# Reading a nanobody interface with phosphomevalonate kinase

The target is a phosphomevalonate kinase from Microvirga, or possibly one domain of it. The site lies mainly on helices, where hydrophobic side chains sit beside charged ones. The binder is a nanobody with three binding loops, CDR1 to CDR3.

Target sequence: MTTFKIKSFADLEACFDEITEERLQDTARLLSSKGATDEEIRAEIAIQRQQFDRVKAEATGTARRGGESLQ

Starting nanobody: QVQLQESGGGLVQAGGSLRLSCAASGTLFGWIFMGWYRQAPGKEREFVATIIRDGRTIYADSVKGRFTISRDNAKNTVYLQMNSLKPEDTAVYYCAVVPDFPEFTLYWGQGTQVTVSS

Numbering runs sequentially along each chain and follows no antibody scheme. All structures and outcomes here are computed predictions, not measurements. Each trial makes substitutions in the current lead, initially the starting nanobody, and is compared with it.

## Trial 1

Binder Ile58 rests on the target's Asp11, Leu12 and Cys15, while binder Thr105 grazes Gln51 and Val55. Are isoleucine 58 to leucine and threonine 105 to serine likely to make the binder stickier?

No, likely about unchanged, so the lead stays. The pose shifts, and the leucine trades the target's Cys15 for Phe4 and Ile6, while binder Arg53 loses a salt bridge. Gains and losses may cancel.

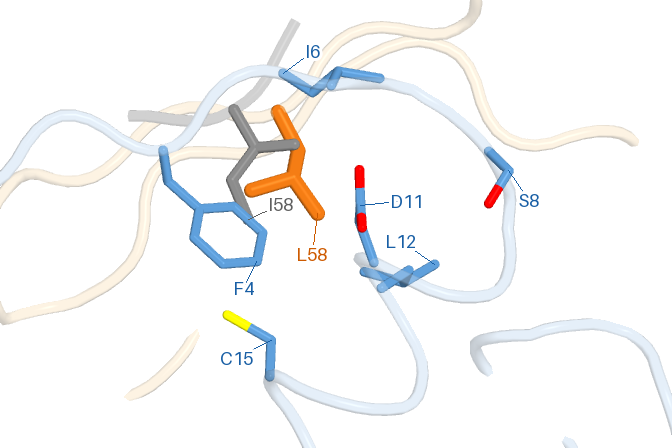
Isoleucine 58 to leucine near target Phe4, Ile6, Leu12 and Cys15, with the old side chain gray, the new orange and target residues blue. Only one of the repeated predictions is pictured each time, with dashes for its possible hydrogen bonds; the text counts only contacts that most of the models share.

## Trial 2

In CDR1, Ile32 touches the target's Ile19, and Phe33 its Leu12 and Phe16. If we swap isoleucine 32 to glycine and phenylalanine 33 to alanine, does the binder hold on any differently?

Yes, it is predicted to lose hold. No reliable pose emerges, plausibly because such small residues leave the hydrophobic patch uncovered.

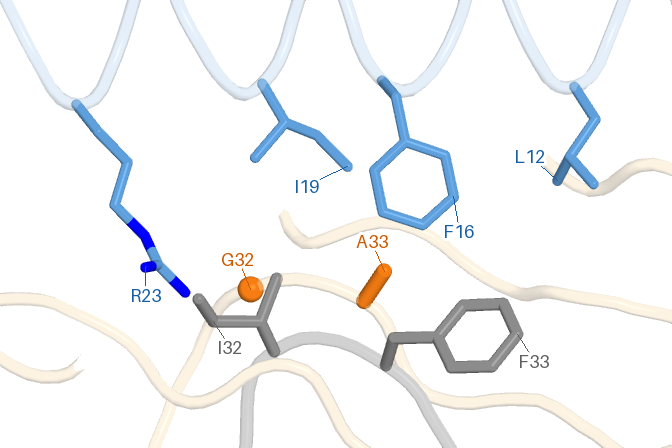
Isoleucine 32 to glycine and phenylalanine 33 to alanine, with target Leu12, Phe16 and Ile19.

## Trial 3

Binder Arg53 forms a salt bridge with the target's Glu22 but sits near its like-charged Arg23, which binder Phe101 brushes. Could arginine 53 to serine and phenylalanine 101 to aspartate cost some grip?

No, the predicted grip stays much as before, and the lead stands. The pose shifts, the serine finds no lasting partner, and a backbone hydrogen bond to target Arg23 passes from binder Asp100 to Asp101. Relief from repulsion may offset the lost bridge.

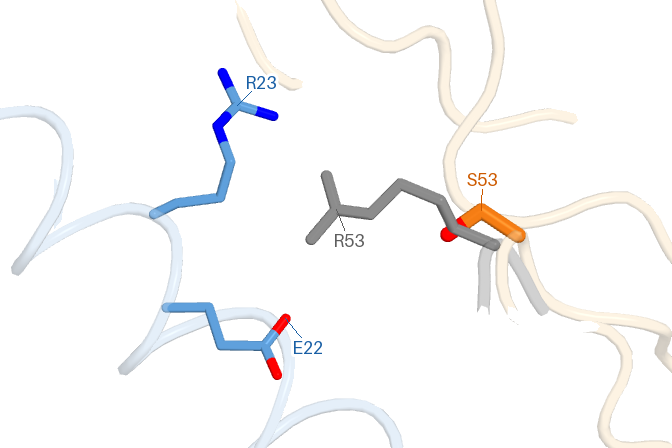
Arginine 53 to serine, with target Glu22 and Arg23.

## Trial 4

In CDR3, Phe104 lies against the target's Arg23, Gln51 and Phe52, and Leu106 against its Glu58 and Ala59. Up, down or flat: binding after phenylalanine 104 to tyrosine and leucine 106 to methionine?

Flat, in the prediction, so neither is kept. The tyrosine exchanges target Arg23 for Gln48 and drops a backbone hydrogen bond to Gln51, while the methionine keeps leucine's partners. Similar bulk seems to serve similarly.

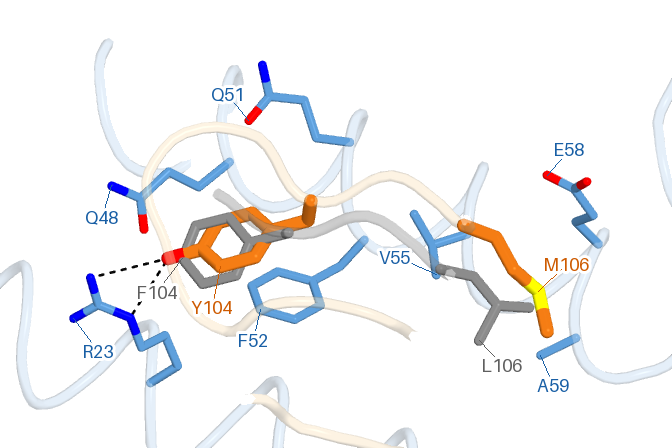
Phenylalanine 104 to tyrosine and leucine 106 to methionine, with target Gln51, Phe52, Glu58 and Ala59.

## Trial 5

Binder Phe33 covers the target's Leu12 and Phe16, and binder Tyr59 skims its Ser8. How would you characterise binding after phenylalanine 33 to histidine and tyrosine 59 to phenylalanine?

Predicted binding is impaired, with no dependable pose. A polar ring probably suits the hydrophobic patch poorly, though the second substitution may contribute.

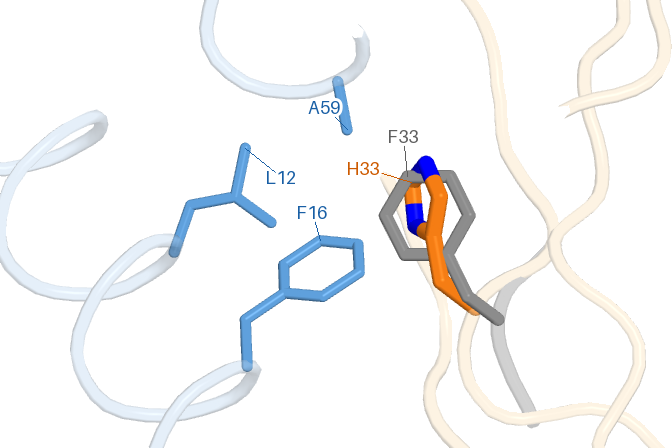
Phenylalanine 33 to histidine, laid onto the earlier pose, with target Leu12 and Phe16.

## Trial 6

In CDR2, Arg56 pairs with the target's Glu18, and Ile58 meets its Asp11, Leu12 and Cys15. Is a variant with arginine 56 to asparagine and isoleucine 58 to serine better, worse or a tie?

Worse, as computed, and its placement is uncertain. The pair removes both a charge and hydrophobic bulk, and this trial cannot separate their effects.

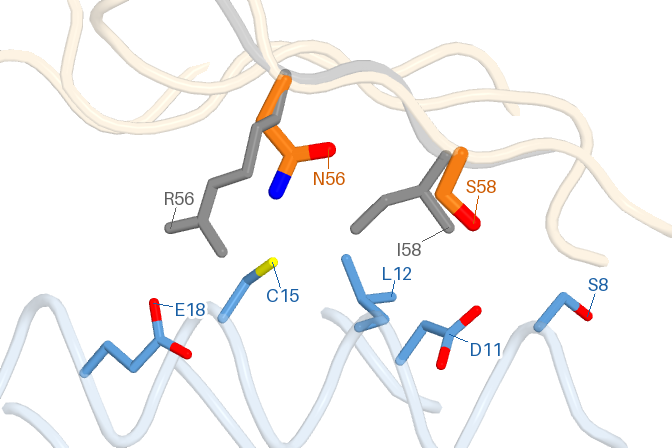
Arginine 56 to asparagine and isoleucine 58 to serine, laid onto the earlier pose, with target Leu12, Cys15 and Glu18.

## Trial 7

Binder Ile32 touches the target's Ile19, while binder Asp54 has no steady partner. Are isoleucine 32 to leucine and aspartate 54 to asparagine likely to make the binder stickier?

Yes, likely much stickier, and this becomes the current lead. The leucine reaches the target's Arg23 and Phe52 as well as Ile19, and the asparagine hydrogen-bonds to its Glu18. Wider packing and one less negative charge near target glutamates could both help.

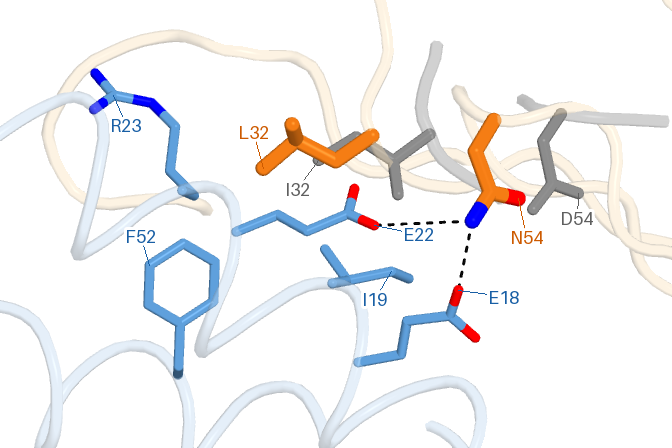
Isoleucine 32 to leucine and aspartate 54 to asparagine, with target Glu18, Ile19, Arg23 and Phe52.

## Trial 8

Binder Arg53 now bridges to the target's Glu22 and Asp26, and binder Leu106 rests on its Glu58 and Ala59. If we swap arginine 53 to aspartate and leucine 106 to threonine, does the hold change?

Yes, the predicted hold is far weaker, and no convincing pose remains. Serine was tolerated at 53, but aspartate would face acidic neighbours and may be repelled. Threonine also offers less hydrophobic surface.

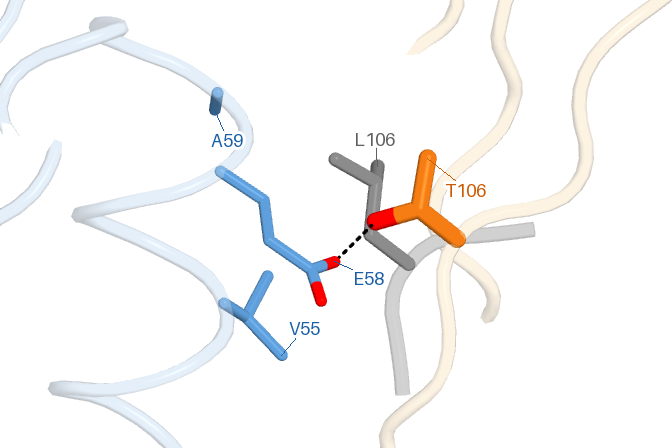
Leucine 106 to threonine, with target Val55, Glu58 and Ala59.

## Trial 9

Binder Thr50 grazes the target's Leu12 and Cys15, and binder Ile52 contacts its Cys15 and Ile19. Could threonine 50 to tyrosine and isoleucine 52 to tyrosine cost some grip?

Yes, the modelled grip loosens. The pose shifts, with the ring at 50 meeting target Leu12, Phe16 and Ala59 and the ring at 52 keeping isoleucine's partners. These contacts do not explain the decline, though crowding is possible.

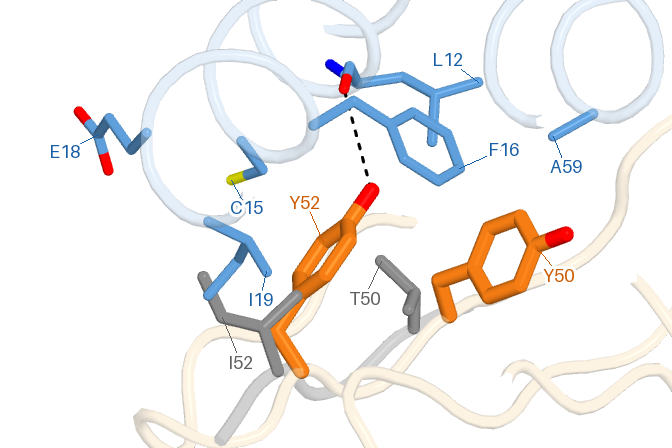
Threonine 50 and isoleucine 52 to tyrosine, with target Leu12, Cys15, Phe16 and Ile19.

## Trial 10

Binder Asn54 and Arg56 both engage the target's Glu18, by hydrogen bond and salt bridge respectively. Up, down or flat: binding after asparagine 54 to alanine and arginine 56 to proline?

Sharply down in the prediction, without a trustworthy pose. Neither new side chain can hydrogen-bond to the glutamate, and proline may distort CDR2.

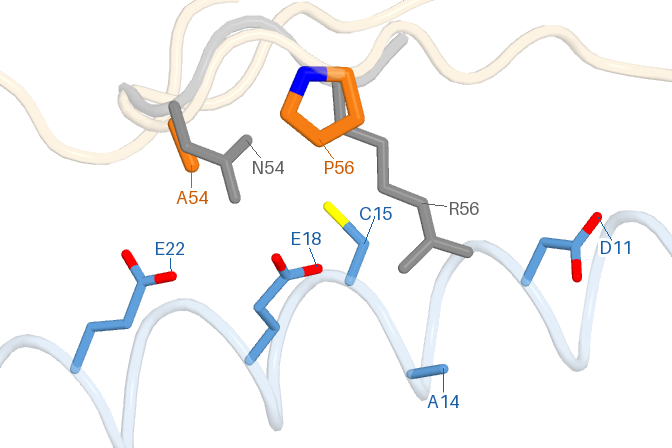
Asparagine 54 to alanine and arginine 56 to proline, laid onto the earlier pose, with target Cys15, Glu18 and Glu22.

## Trial 11

Binder Ile52 sits on the target's Cys15 and Ile19, while binder Thr57 makes no lasting contact. How would you characterise binding after isoleucine 52 to phenylalanine and threonine 57 to isoleucine?

Predicted binding improves, and both substitutions enter the lead. The phenylalanine spans target Leu12, Cys15, Phe16 and Ile19, and binder Phe47 gains the target's Ser8 and Phe9. Binder Ile57 has no steady partner, so the purely hydrophobic ring is the likelier cause, though it is not tested alone.

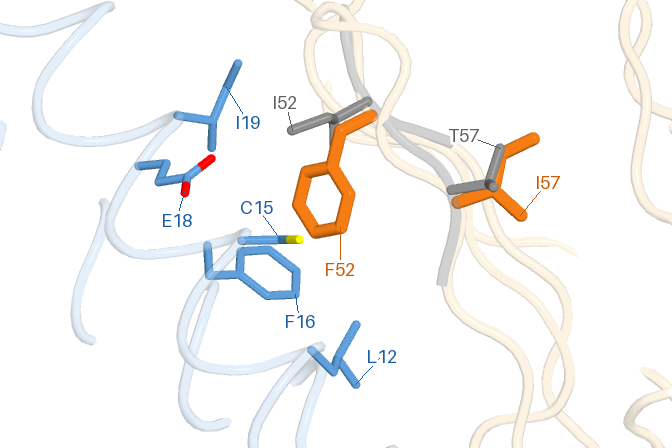
Isoleucine 52 to phenylalanine and threonine 57 to isoleucine, with target Leu12, Cys15, Phe16 and Ile19.

## Trial 12

Binder Phe33 now leans on the target's Phe16, and binder Asn54 on its Ile19. Is a variant with phenylalanine 33 to valine and asparagine 54 to serine better, worse or a tie?

Far worse, by prediction. The valine keeps target Phe16, but the serine loses touch, and binder Leu32 leaves the target's Arg23 and Phe52. The shorter side chains may support the surrounding packing less well.

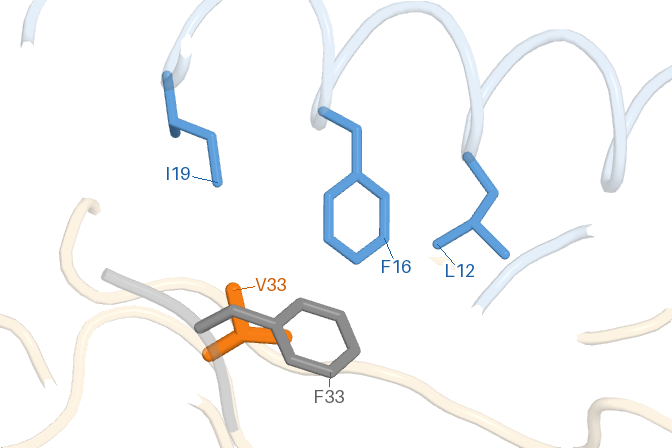
Phenylalanine 33 to valine, with target Leu12, Phe16 and Ile19.

## Trial 13

Binder Phe33 contacts the target's Phe16, while binder Arg56 lies on its Cys15 and pairs with its Glu18. Are phenylalanine 33 to isoleucine and arginine 56 to asparagine likely to make the binder stickier?

Yes, likely stickier, giving a new lead. The isoleucine covers target Phe16 and Ile19. The asparagine touches target Lys7 and Cys15 and hydrogen-bonds to Glu18.

The pose shifts, and CDR2 pairs backbone to backbone with the target's N-terminal loop, plausibly adding an anchor. Binder Asn56 also appeared in trial 6, which suggests that the serine at 58 was the trouble there, although the background differs.

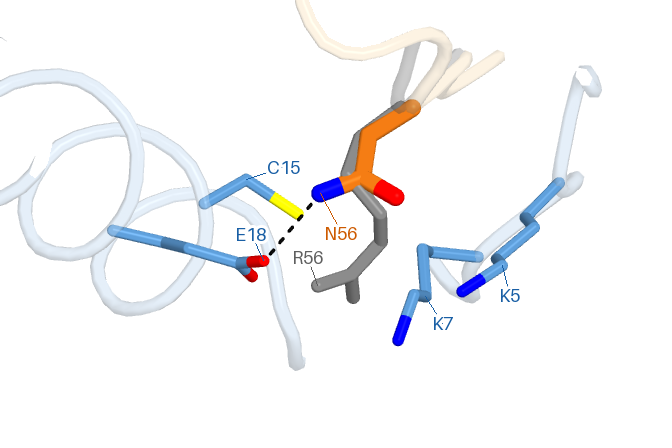
Arginine 56 to asparagine, with the old binder laid onto the new pose, beside target Lys5, Lys7, Cys15 and Glu18.

## Trial 14

Binder Leu32 nestles against the target's Arg23 and Phe52, and binder Pro102 brushes its Gln48. If we swap leucine 32 to arginine and proline 102 to glycine, does the hold change?

Yes, it is predicted to weaken greatly. The arginine bridges to target Asp26 but leaves Phe52 and sits near the like-charged Arg23, which loses its salt bridge to binder Asp100. Repulsion and a more flexible CDR3 may outweigh the new pairing.

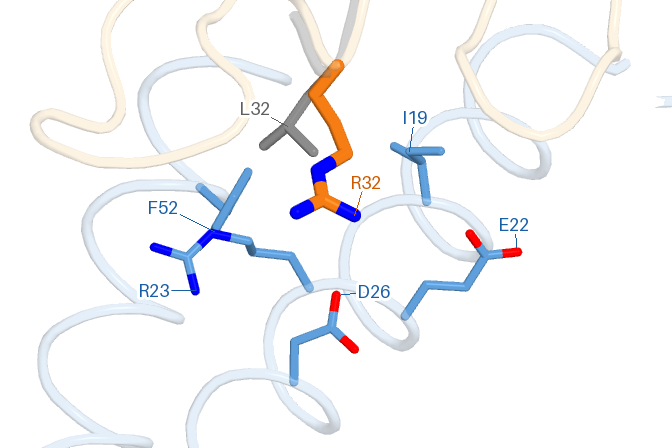
Leucine 32 to arginine, with target Ile19, Arg23, Asp26 and Phe52.

## Trial 15

Binder Ile33 covers the target's Phe16 and Ile19. Binder Phe104 meets its Arg23, Gln48 and Phe52, with a backbone hydrogen bond to Gln51. Could isoleucine 33 to arginine and phenylalanine 104 to leucine cost some grip?

Yes, the computed grip loosens severely, leaving no credible pose. Burying a charge on the hydrophobic patch is probably costly, and losing the ring at 104 may add to that.

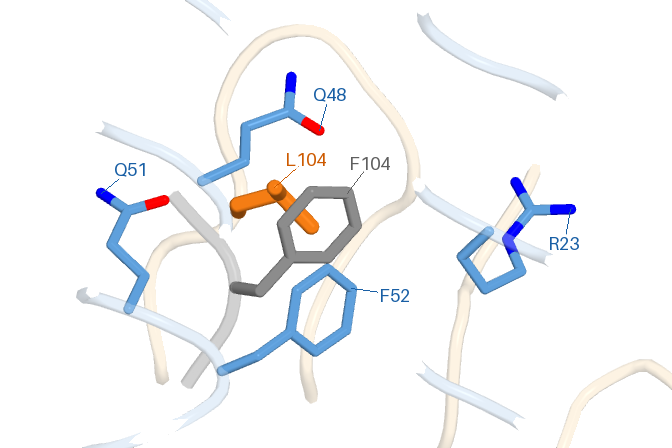
Phenylalanine 104 to leucine, with target Arg23, Gln48, Gln51 and Phe52.

## Trial 16

Binder Leu32 touches the target's Arg23 and Phe52. Binder Ile57 rests on its Phe4 and Ile6 and makes backbone hydrogen bonds with Lys5 and Lys7. Up, down or flat: binding after leucine 32 to tyrosine and isoleucine 57 to leucine?

Far down, as modelled. The leucine at 57 preserves those contacts, which points toward the tyrosine. It hydrogen-bonds to target Asp26 but misses Phe52, and binder Arg53 and Asp100 lose salt bridges, perhaps displaced by its bulk.

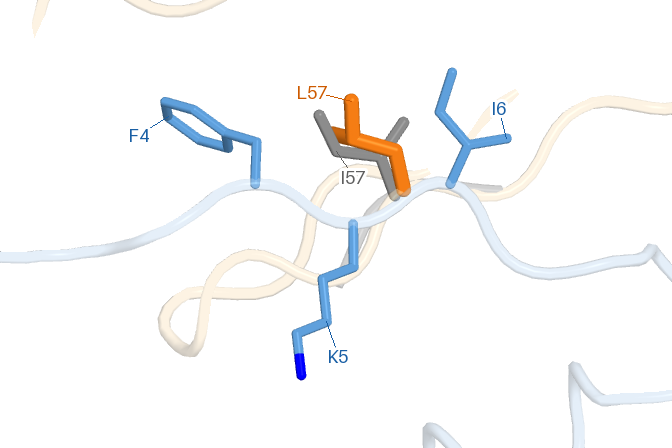
Isoleucine 57 to leucine, with target Phe4, Lys5 and Ile6.

## Trial 17

Binder Ile58 fits among the target's Lys7, Phe9, Leu12 and Cys15, and binder Glu103 lies on its Gln51. How would you characterise binding after isoleucine 58 to tyrosine and glutamate 103 to threonine?

Predicted binding is greatly impaired. The tyrosine hydrogen-bonds to the target backbone at Ser8 and Phe9, but binder Ile51 and Gly55 lose their N-terminal contacts, and the threonine only skims target Gln51. The larger ring may pry CDR2 away.

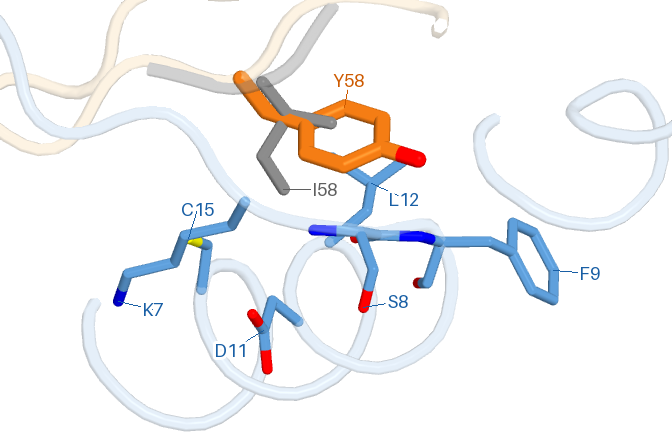
Isoleucine 58 to tyrosine, with target Lys7, Ser8, Phe9, Leu12 and Cys15.

## Trial 18

Binder Ile51 and Ile57 both touch the target's Phe4, and the latter also its Ile6. Is a variant with isoleucine 51 to leucine and isoleucine 57 to threonine better, worse or a tie?

Worse, according to the prediction. The leucine keeps its contact. The threonine retains the backbone hydrogen bonds but loses both hydrophobic partners, suggesting that side-chain packing at 57 matters in this pose.

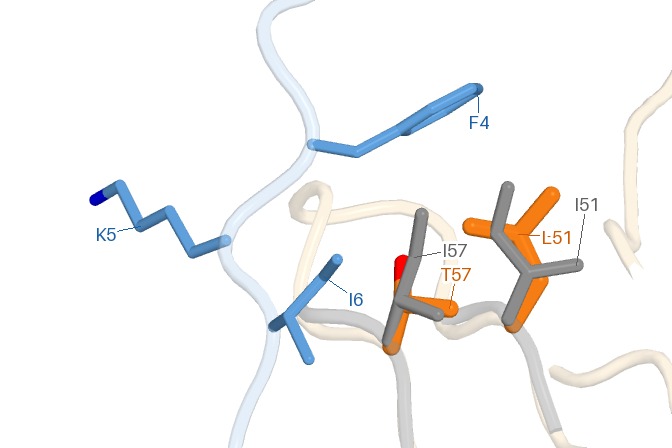
Isoleucine 51 to leucine and isoleucine 57 to threonine, with target Phe4, Lys5 and Ile6.

## What the target wants

The best design is the lead from trial 13, carrying Leu32, Ile33, Phe52, Asn54, Asn56 and Ile57. It is predicted to bind far better than the start, with a confidently modelled interface.

Final nanobody: QVQLQESGGGLVQAGGSLRLSCAASGTLFGWLIMGWYRQAPGKEREFVATIFRNGNIIYADSVKGRFTISRDNAKNTVYLQMNSLKPEDTAVYYCAVVPDFPEFTLYWGQGTQVTVSS

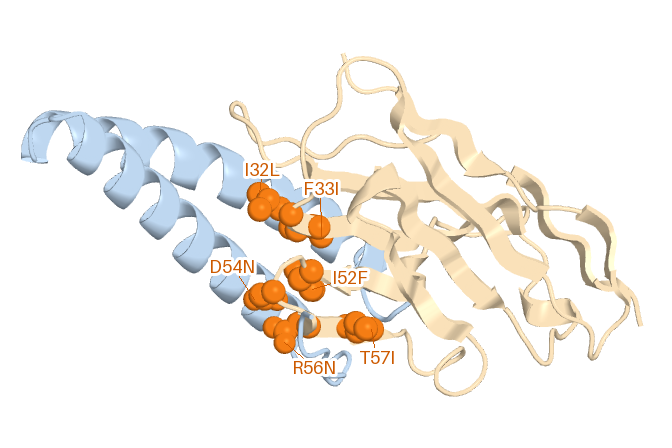
The final complex, with the target pale blue, the binder pale orange and side chains that differ from the start as orange spheres.

The predictions favor hydrophobic cover for the target's Leu12, Cys15, Phe16 and Ile19, supplied by binder Ile33, Phe52 and Ile58. Binder Leu32 and an aromatic residue at 104 meet the target's Arg23 and Phe52, while leucine or methionine at 106 rests on its Glu58 and Ala59. Binder Ile57 combines backbone pairing with packing on the target's Phe4 and Ile6.

Around this core, they favor asparagines at binder positions 54 and 56, facing target Glu22 and Glu18, and the salt bridge from binder Asp100 to target Arg23.

Substitutions were tested in pairs, so individual blame is uncertain. Still, the predictions argue against small, polar or charged residues at binder positions 32 and 33, acid at 53, proline at 56, and serine or tyrosine at 58. A new hydrogen bond or salt bridge does not appear to repay disturbed packing.